# Nanobody design against a Nudix hydrolase domain

The target was a Nudix hydrolase domain-containing protein from the Terrabacteria group.

Target sequence: MTTNKDYIRYIREKVGQDLIFLNFAGGIVYNERNEILLQKRGDRNEWGLPGGAMELGESLEETAKREILEETGLNVEVEHLIGVYSKYSGEFPNGDKAQTITHCFQCKPIDGELTVDGIETLDLKYFPIDQIPKLFTKQHEDALEDWLSKRKGVFR

Starting nanobody, numbered sequentially along the chain: QVQLVESGGGLAKPGGSLRLSCVATGTFLSDYIAGWYRQAPGKDRELVAEINPKGDAKYADSVKGRFTISRDDAKNAVYLQMSDLKSEDTAVYYCNIHNKPPGDIGWGPKSYWGQGTRVTVSS

Backbone model:
Amino acid sequence: MTTNKDYIRYIREKVGQDLIFLNFAGGIVYNERNEILLQKRGDRNEWGLPGGAMELGESLEETAKREILEETGLNVEVEHLIGVYSKYSGEFPNGDKAQTITHCFQCKPIDGELTVDGIETLDLKYFPIDQIPKLFTKQHEDALEDWLSKRKGVFR
Amino acid sequence: QVQLVESGGGLAKPGGSLRLSCVATGTFLSDYIAGWYRQAPGKDRELVAEINPKGDAKYADSVKGRFTISRDDAKNAVYLQMSDLKSEDTAVYYCNIHNKPPGDIGWGPKSYWGQGTRVTVSS
Repeated sequence: MTTNKDYIRYIREKVGQDLIFLNFAGGIVYNERNEILLQKRGDRNEWGLPGGAMELGESLEETAKREILEETGLNVEVEHLIGVYSKYSGEFPNGDKAQTITHCFQCKPIDGELTVDGIETLDLKYFPIDQIPKLFTKQHEDALEDWLSKRKGVFR
Repeated sequence: QVQLVESGGGLAKPGGSLRLSCVATGTFLSDYIAGWYRQAPGKDRELVAEINPKGDAKYADSVKGRFTISRDDAKNAVYLQMSDLKSEDTAVYYCNIHNKPPGDIGWGPKSYWGQGTRVTVSS
């Protein structure tokens, strides 16, 4: 059982703003028409993949499933790892510094219904491959390119 | 579990004033850039003002000199003081917080929105 539902908050209370590693997981959720599910978080043109930060006590698969369920309303099967993108770092607006390790999985919906909460997610939509908008992070773009090229187990 | 609750909207006459408030629960405002956006019918949601954790504010040109954004991290709140209101300020105003860094890192920035509060400016 985890002792902290918000690992980033927990670790920052101990280390302050020092550069640390943080792990993230999420996925490309595709349907039978080979369309991919994207999430709109911000203003227009801020589409991206569902996912988020790993919590203590979870596997990366569990993190991906949990974040996708919370953000989209869908339960998914994790089929395989597309890639790990591990050499991005930066400073958040509050001064916190992190090097992020991002894990992207190929995921297939099992059940559930798409649910837009209006708080974290402003829209959810399946996009045909030829209509995918620019994604709001380079890590998401990297994962999309690897998936479209049918690459598996990429590590960068 | 993050929620943003806006209040303070309503009816105002041209030249009047309103003060919007947004209170965050389920997170700490001090981790985020906080801001106000607005959306008039048939238009896209547009940035009005934002304020970073250090207190530096930025404003849309259309509201400079008339609106002031402020934050009170101890109360987990962000405010928009609106003065010299004009009919073109009529819109639904949304509170937003996000932690978007200058570069791209992680799974992408966290961003949360309130439900909106309506401001109507009419004679």

All structures and changes in binding described here were predicted, not measured.

## CDR1 and the middle of CDR3

The I33W mutant underperformed the parent sequence in predicted binding. In CDR1, isoleucine lay against target P93, and the much larger tryptophan found no additional partner. Binder D104 and S111 gained hydrogen bonds to the target backbone, so the contacts did not explain the decline.

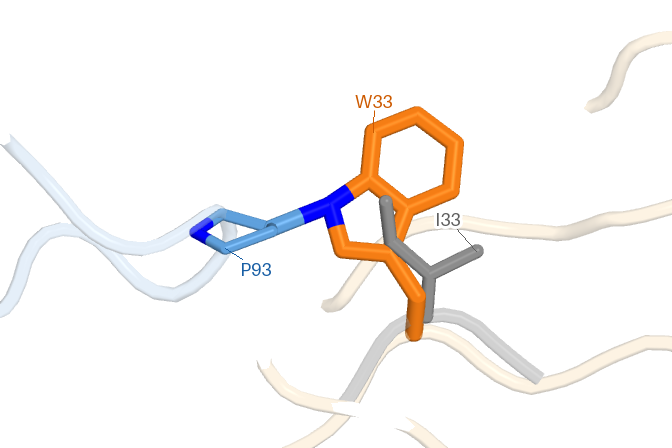
I33W beside target P93, with the old side chain in gray, the new one in orange and the target in blue. Here and below, any dashes link polar atoms that lie close in one sampled model; the text counts only contacts that most of the models share.

G106T was worth a look because it hardly moved predicted binding. This CDR3 glycine had only grazed target T100 and Q139, whereas threonine met T137, Q139 and H140 and hydrogen-bonded to H140. Losses elsewhere, including the salt bridge from binder K110 to target E120, may have offset the gains. Glycine stayed.

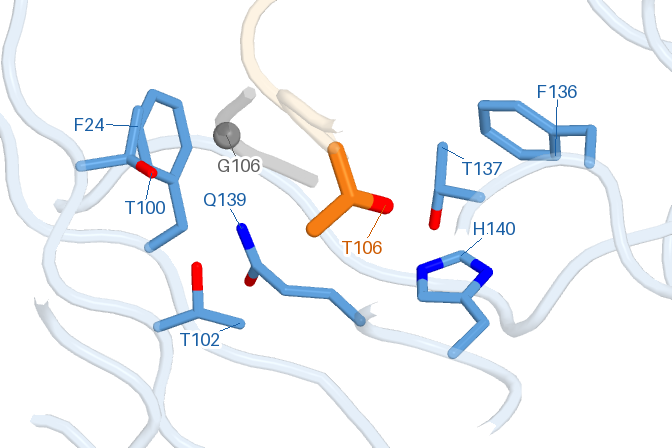
G106T near target T137, Q139 and H140.

In silico, the affinity of D31Y/G106P declined sharply relative to the parent sequence. No reliable bound arrangement emerged. Tyrosine removed the charge that had paired CDR1 with target R9, while proline restricted a flexible point in CDR3. Either change, or both, could have been responsible.

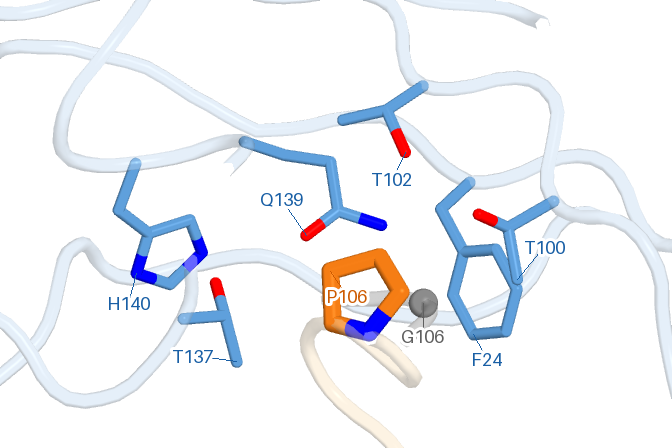
G106P near target T100, Q139 and H140.

For D104L, the prediction was strongly unfavorable. The CDR3 aspartate had only brushed target Y88, T137, K138 and Q139, yet the mutant could not be placed with confidence. These largely polar surroundings probably suited a carboxylate better than a hydrocarbon.

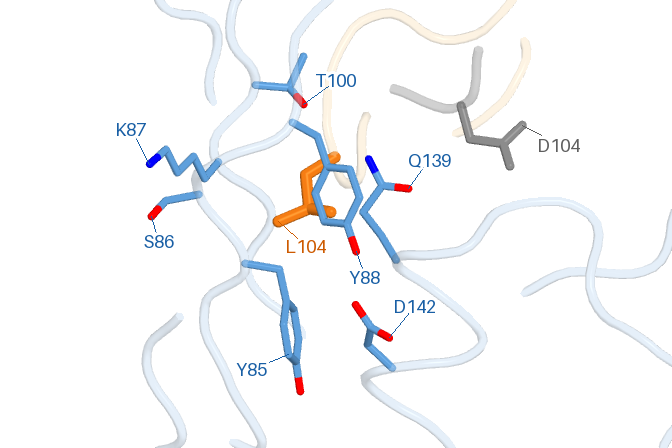
D104L laid onto the parent's pose, near target K87, Y88 and Q139.

G106R fell short of the parent sequence in modelled binding. Arginine reached far beyond glycine, hydrogen-bonding to target Q39 and contacting R41, G48, T137 and H140. However, it brought positive charge close to target R41, and binder K110 lost its salt bridge. Repulsion and crowding may have outweighed the added contacts.

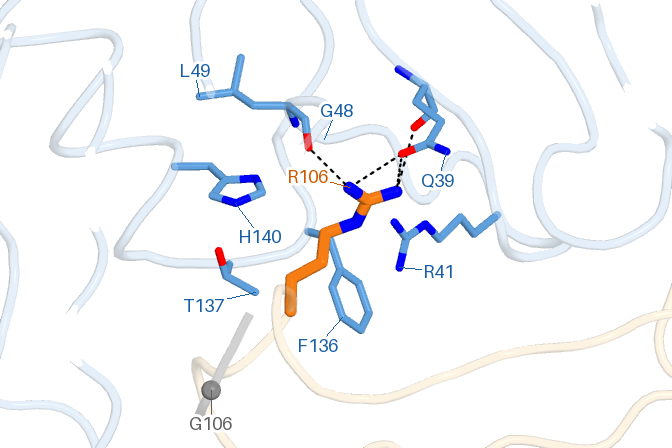
G106R near target Q39, R41 and H140, with the old binder laid onto the new pose.

D104E/G106N left predicted binding about where it was and was not kept. Glutamate preserved the negative charge near target K138 and Q139, and asparagine skimmed target residues including F24 and T137. Like the residues they replaced, both made only light contact, consistent with a mild pair of changes.

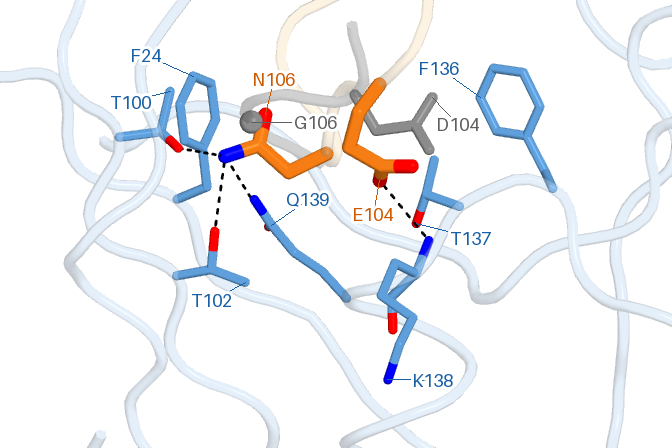
D104E/G106N near target F24, T137, K138 and Q139.

## The flanks of CDR3 and the pocket

With N99F, computed affinity fell far below that of the parent sequence. Asparagine had rested against target F92. Phenylalanine might seem a natural partner for that ring, but no dependable complex was obtained, perhaps because its bulk disturbed the CDR3 loop.

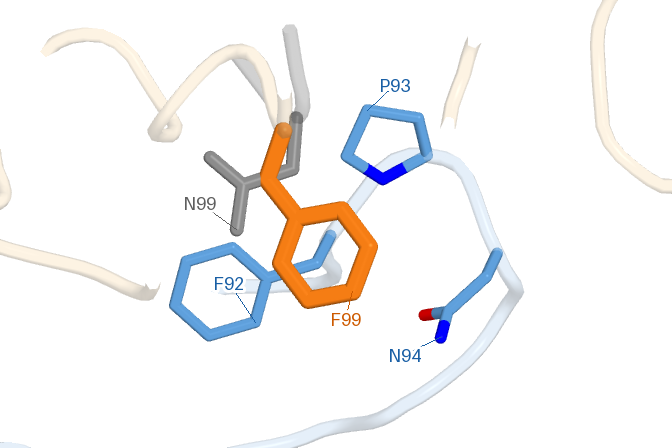
N99F beside target F92, P93 and N94.

For P109A, the prediction was favorable, and this mutant became the parent sequence. Proline had made no lasting target contact, and alanine only brushed target R41 and F92. Elsewhere, binder N99 gained contact with target P93 and binder K100 with target F136, although binder D31 lost its salt bridge. Releasing proline's backbone constraint may have let CDR3 settle better.

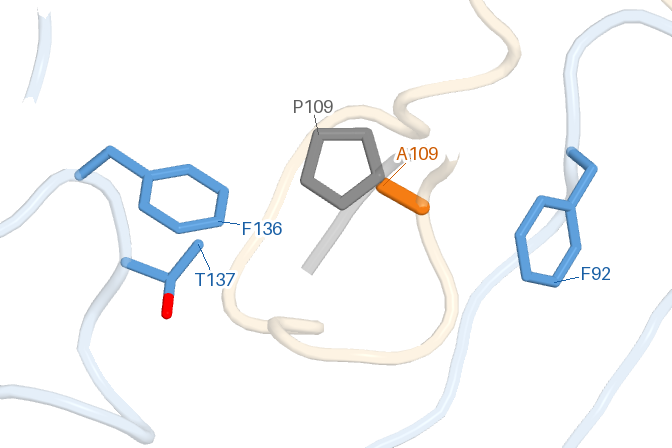
P109A near target F92, F136 and T137.

W107G underperformed the parent sequence by a wide margin in predicted binding. Tryptophan had filled a target pocket lined by F24 to G26, L49 to G52, T102, C104 and H140, hydrogen-bonding to H140 and the L49 backbone. Glycine kept only glancing contacts and the binder shifted, suggesting that the large ring anchored CDR3.

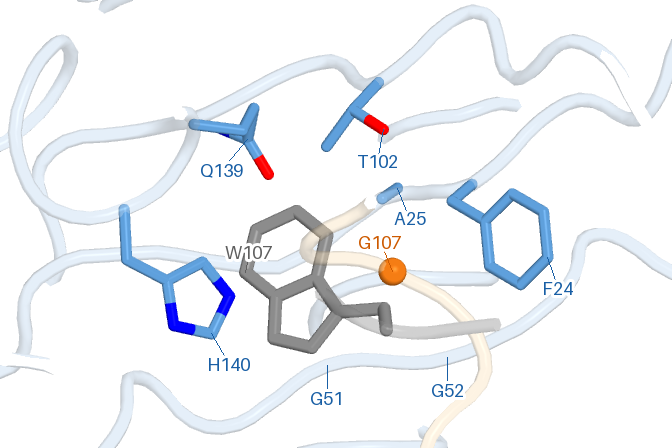
W107G among target F24, G51, T102 and H140.

## CDR2

N52T made no appreciable difference to predicted binding and was not kept. Neither asparagine nor threonine touched the target consistently, which probably explained why exchanging these small polar residues mattered little.

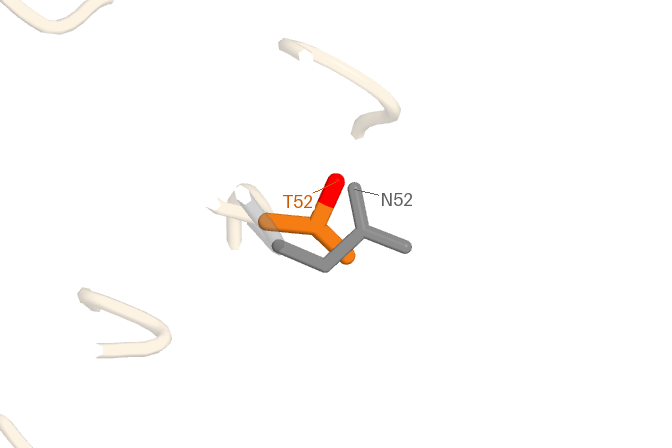
N52T, with no target residue close enough to be drawn.

## CDR3 along the target's S89 to F92 strand

In silico, the affinity of P102E improved over the parent sequence, and the change was carried forward. Proline had scarcely reached target E91, whereas glutamate formed a backbone-to-backbone hydrogen bond with it. Binder D104 gained a similar bond to target S89. Because proline lacks a backbone NH and pairs poorly with strands, the benefit probably came from the main chain rather than the new charge.

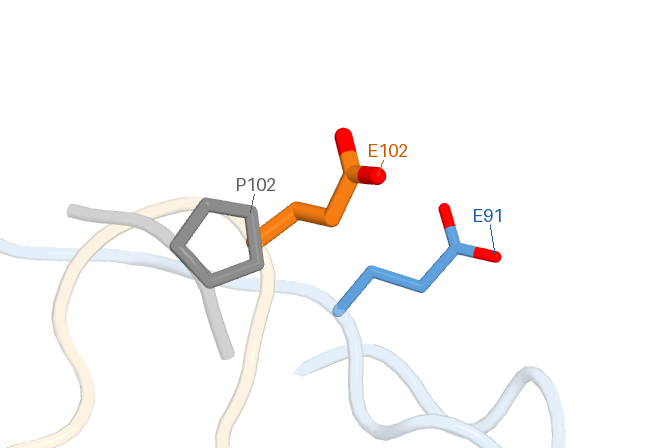
P102E beside target E91.

For I105L/Y112F, the prediction was favorable, and both changes entered the parent sequence. Leucine kept isoleucine's contacts with target S89, G90, F92 and T100 and added E91 and A98, while binder D104 engaged target Q139 more closely. Phenylalanine lay against target I119 and E120, as tyrosine had. Leucine's different branching may have fitted the strand better, but neither change was tested alone.

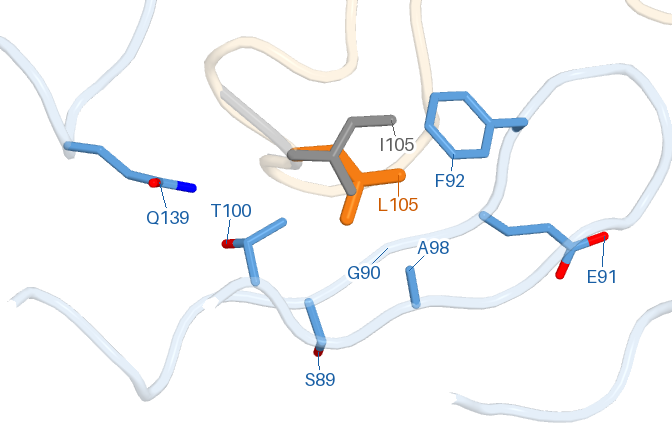
I105L against target S89 to F92, A98 and T100.

L105Y/S111E fell far short of the parent sequence in modelled binding. Tyrosine left leucine's site for target F136, and binder E102 and D104 lost their backbone bonds to the strand. Serine had sat against target G42, whereas glutamate only skimmed that area, including the acidic E120. This pair alone could not show which change was costly.

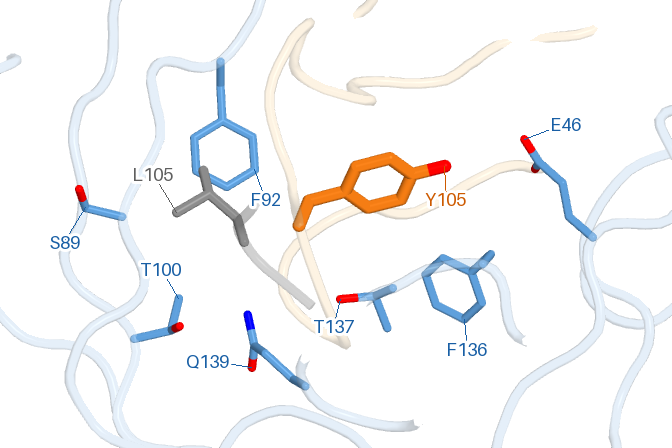
L105Y in the double mutant, near target S89, F92 and F136.

L105Y alone was worth a look because it greatly impaired predicted binding even without S111E. Here tyrosine kept most of leucine's partners and hydrogen-bonded to the backbone of target G90. However, binder D104 lost packing against target Q139, and binder W107 against target C104. The larger ring may have fitted only at its neighbors' expense.

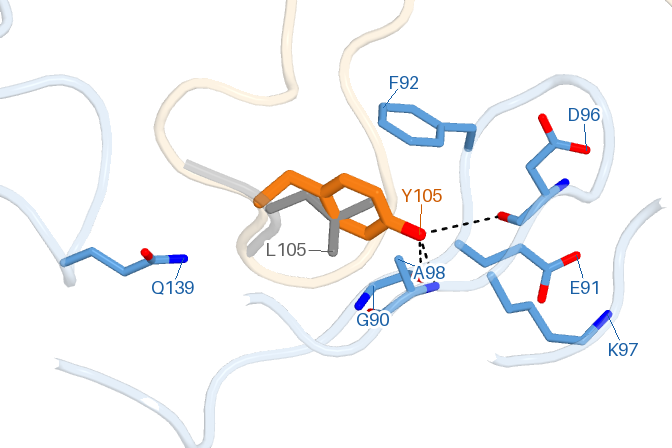
L105Y alone, near target G90, F92 and A98.

The computed affinity of E102H was on par with the parent sequence, so glutamate stayed. Histidine made the same backbone bond to target E91 despite its different shape and charge, supporting the inference that the main chain mattered most here.

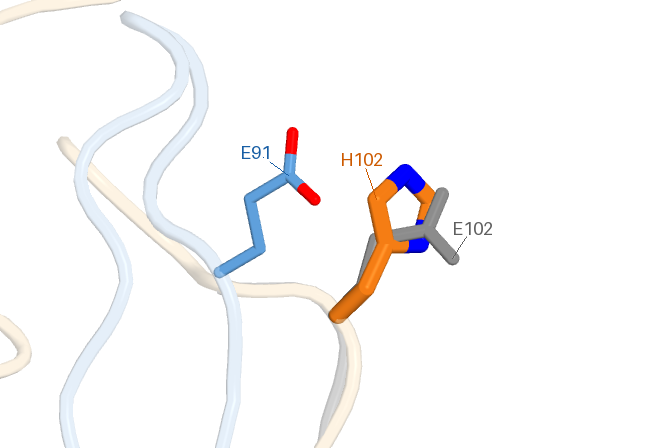
E102H beside target E91.

## The CDR1 edge and the pocket rim

For F28L/G106R, the prediction was strongly unfavorable. Leucine preserved phenylalanine's contact with target R9. Arginine again approached the like-charged target R41, and binder D104 lost hydrogen bonds to target T137 and Q139. G106R was the likelier cause, given its earlier result, though a contribution from F28L could not be excluded.

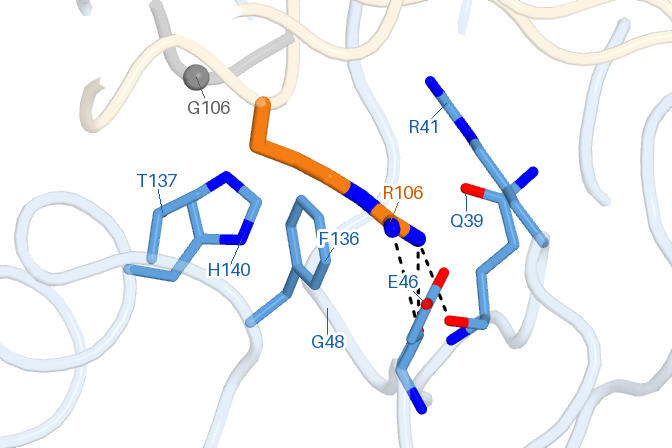
G106R near target R41, F136, T137 and H140.

F28A paralleled the parent sequence in predicted binding and was not kept. Alanine gave up most of phenylalanine's contact with target R9, suggesting that this CDR1 contact contributed little.

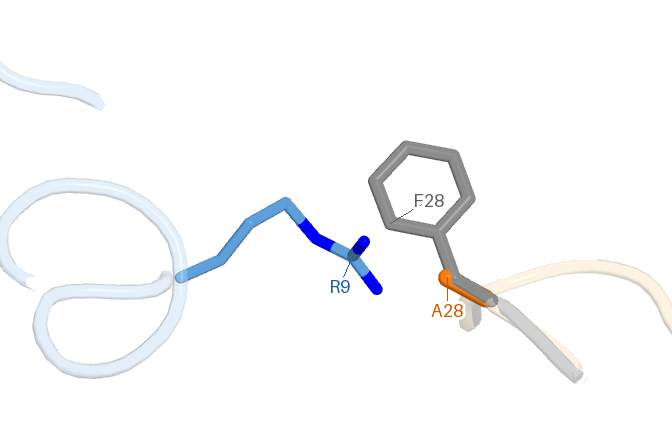
F28A beside target R9.

## The whole interface

The best design carried P102E/I105L/P109A/Y112F. It was predicted to bind far better than the starting nanobody, with a confidently modelled interface.

Final sequence: QVQLVESGGGLAKPGGSLRLSCVATGTFLSDYIAGWYRQAPGKDRELVAEINPKGDAKYADSVKGRFTISRDDAKNAVYLQMSDLKSEDTAVYYCNIHNKPEGDLGWGAKSFWGQGTRVTVSS

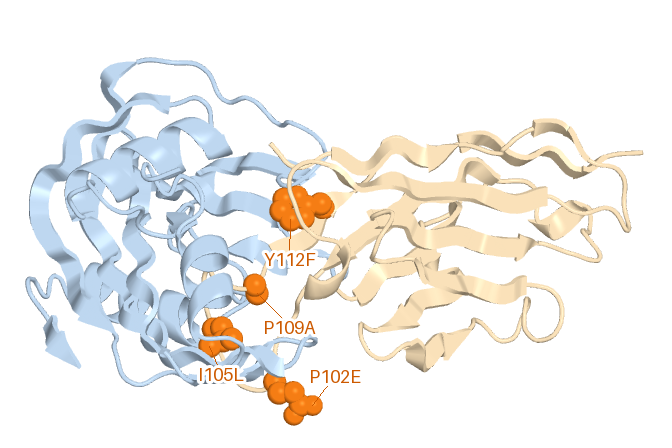
The final complex, with the target in pale blue, the binder in pale orange and the changed side chains as orange spheres.

The predictions favored a binder that gripped this target mainly through CDR3. They called for tryptophan at 107 to fill the pocket, an aliphatic residue such as leucine at 105 against the strand, and an acidic residue at 104 near target T137 to Q139. Compact asparagine suited binder position 99, and glycine or a small neutral polar residue suited 106. Replacing proline helped at 109, with alanine, and at 102, where either glutamate or histidine allowed backbone pairing. An aromatic residue at binder position 112 lay against target I119 and E120, although the need for that ring went untested.

The predictions disfavored stripping the side chain from binder W107, putting leucine at 104 or arginine at 106, and introducing the bulky aromatics tried at 33, 99 and 105. Added contacts were no guarantee of better predicted binding: the favored designs kept the pocket filled while letting CDR3 lie along the target's strand.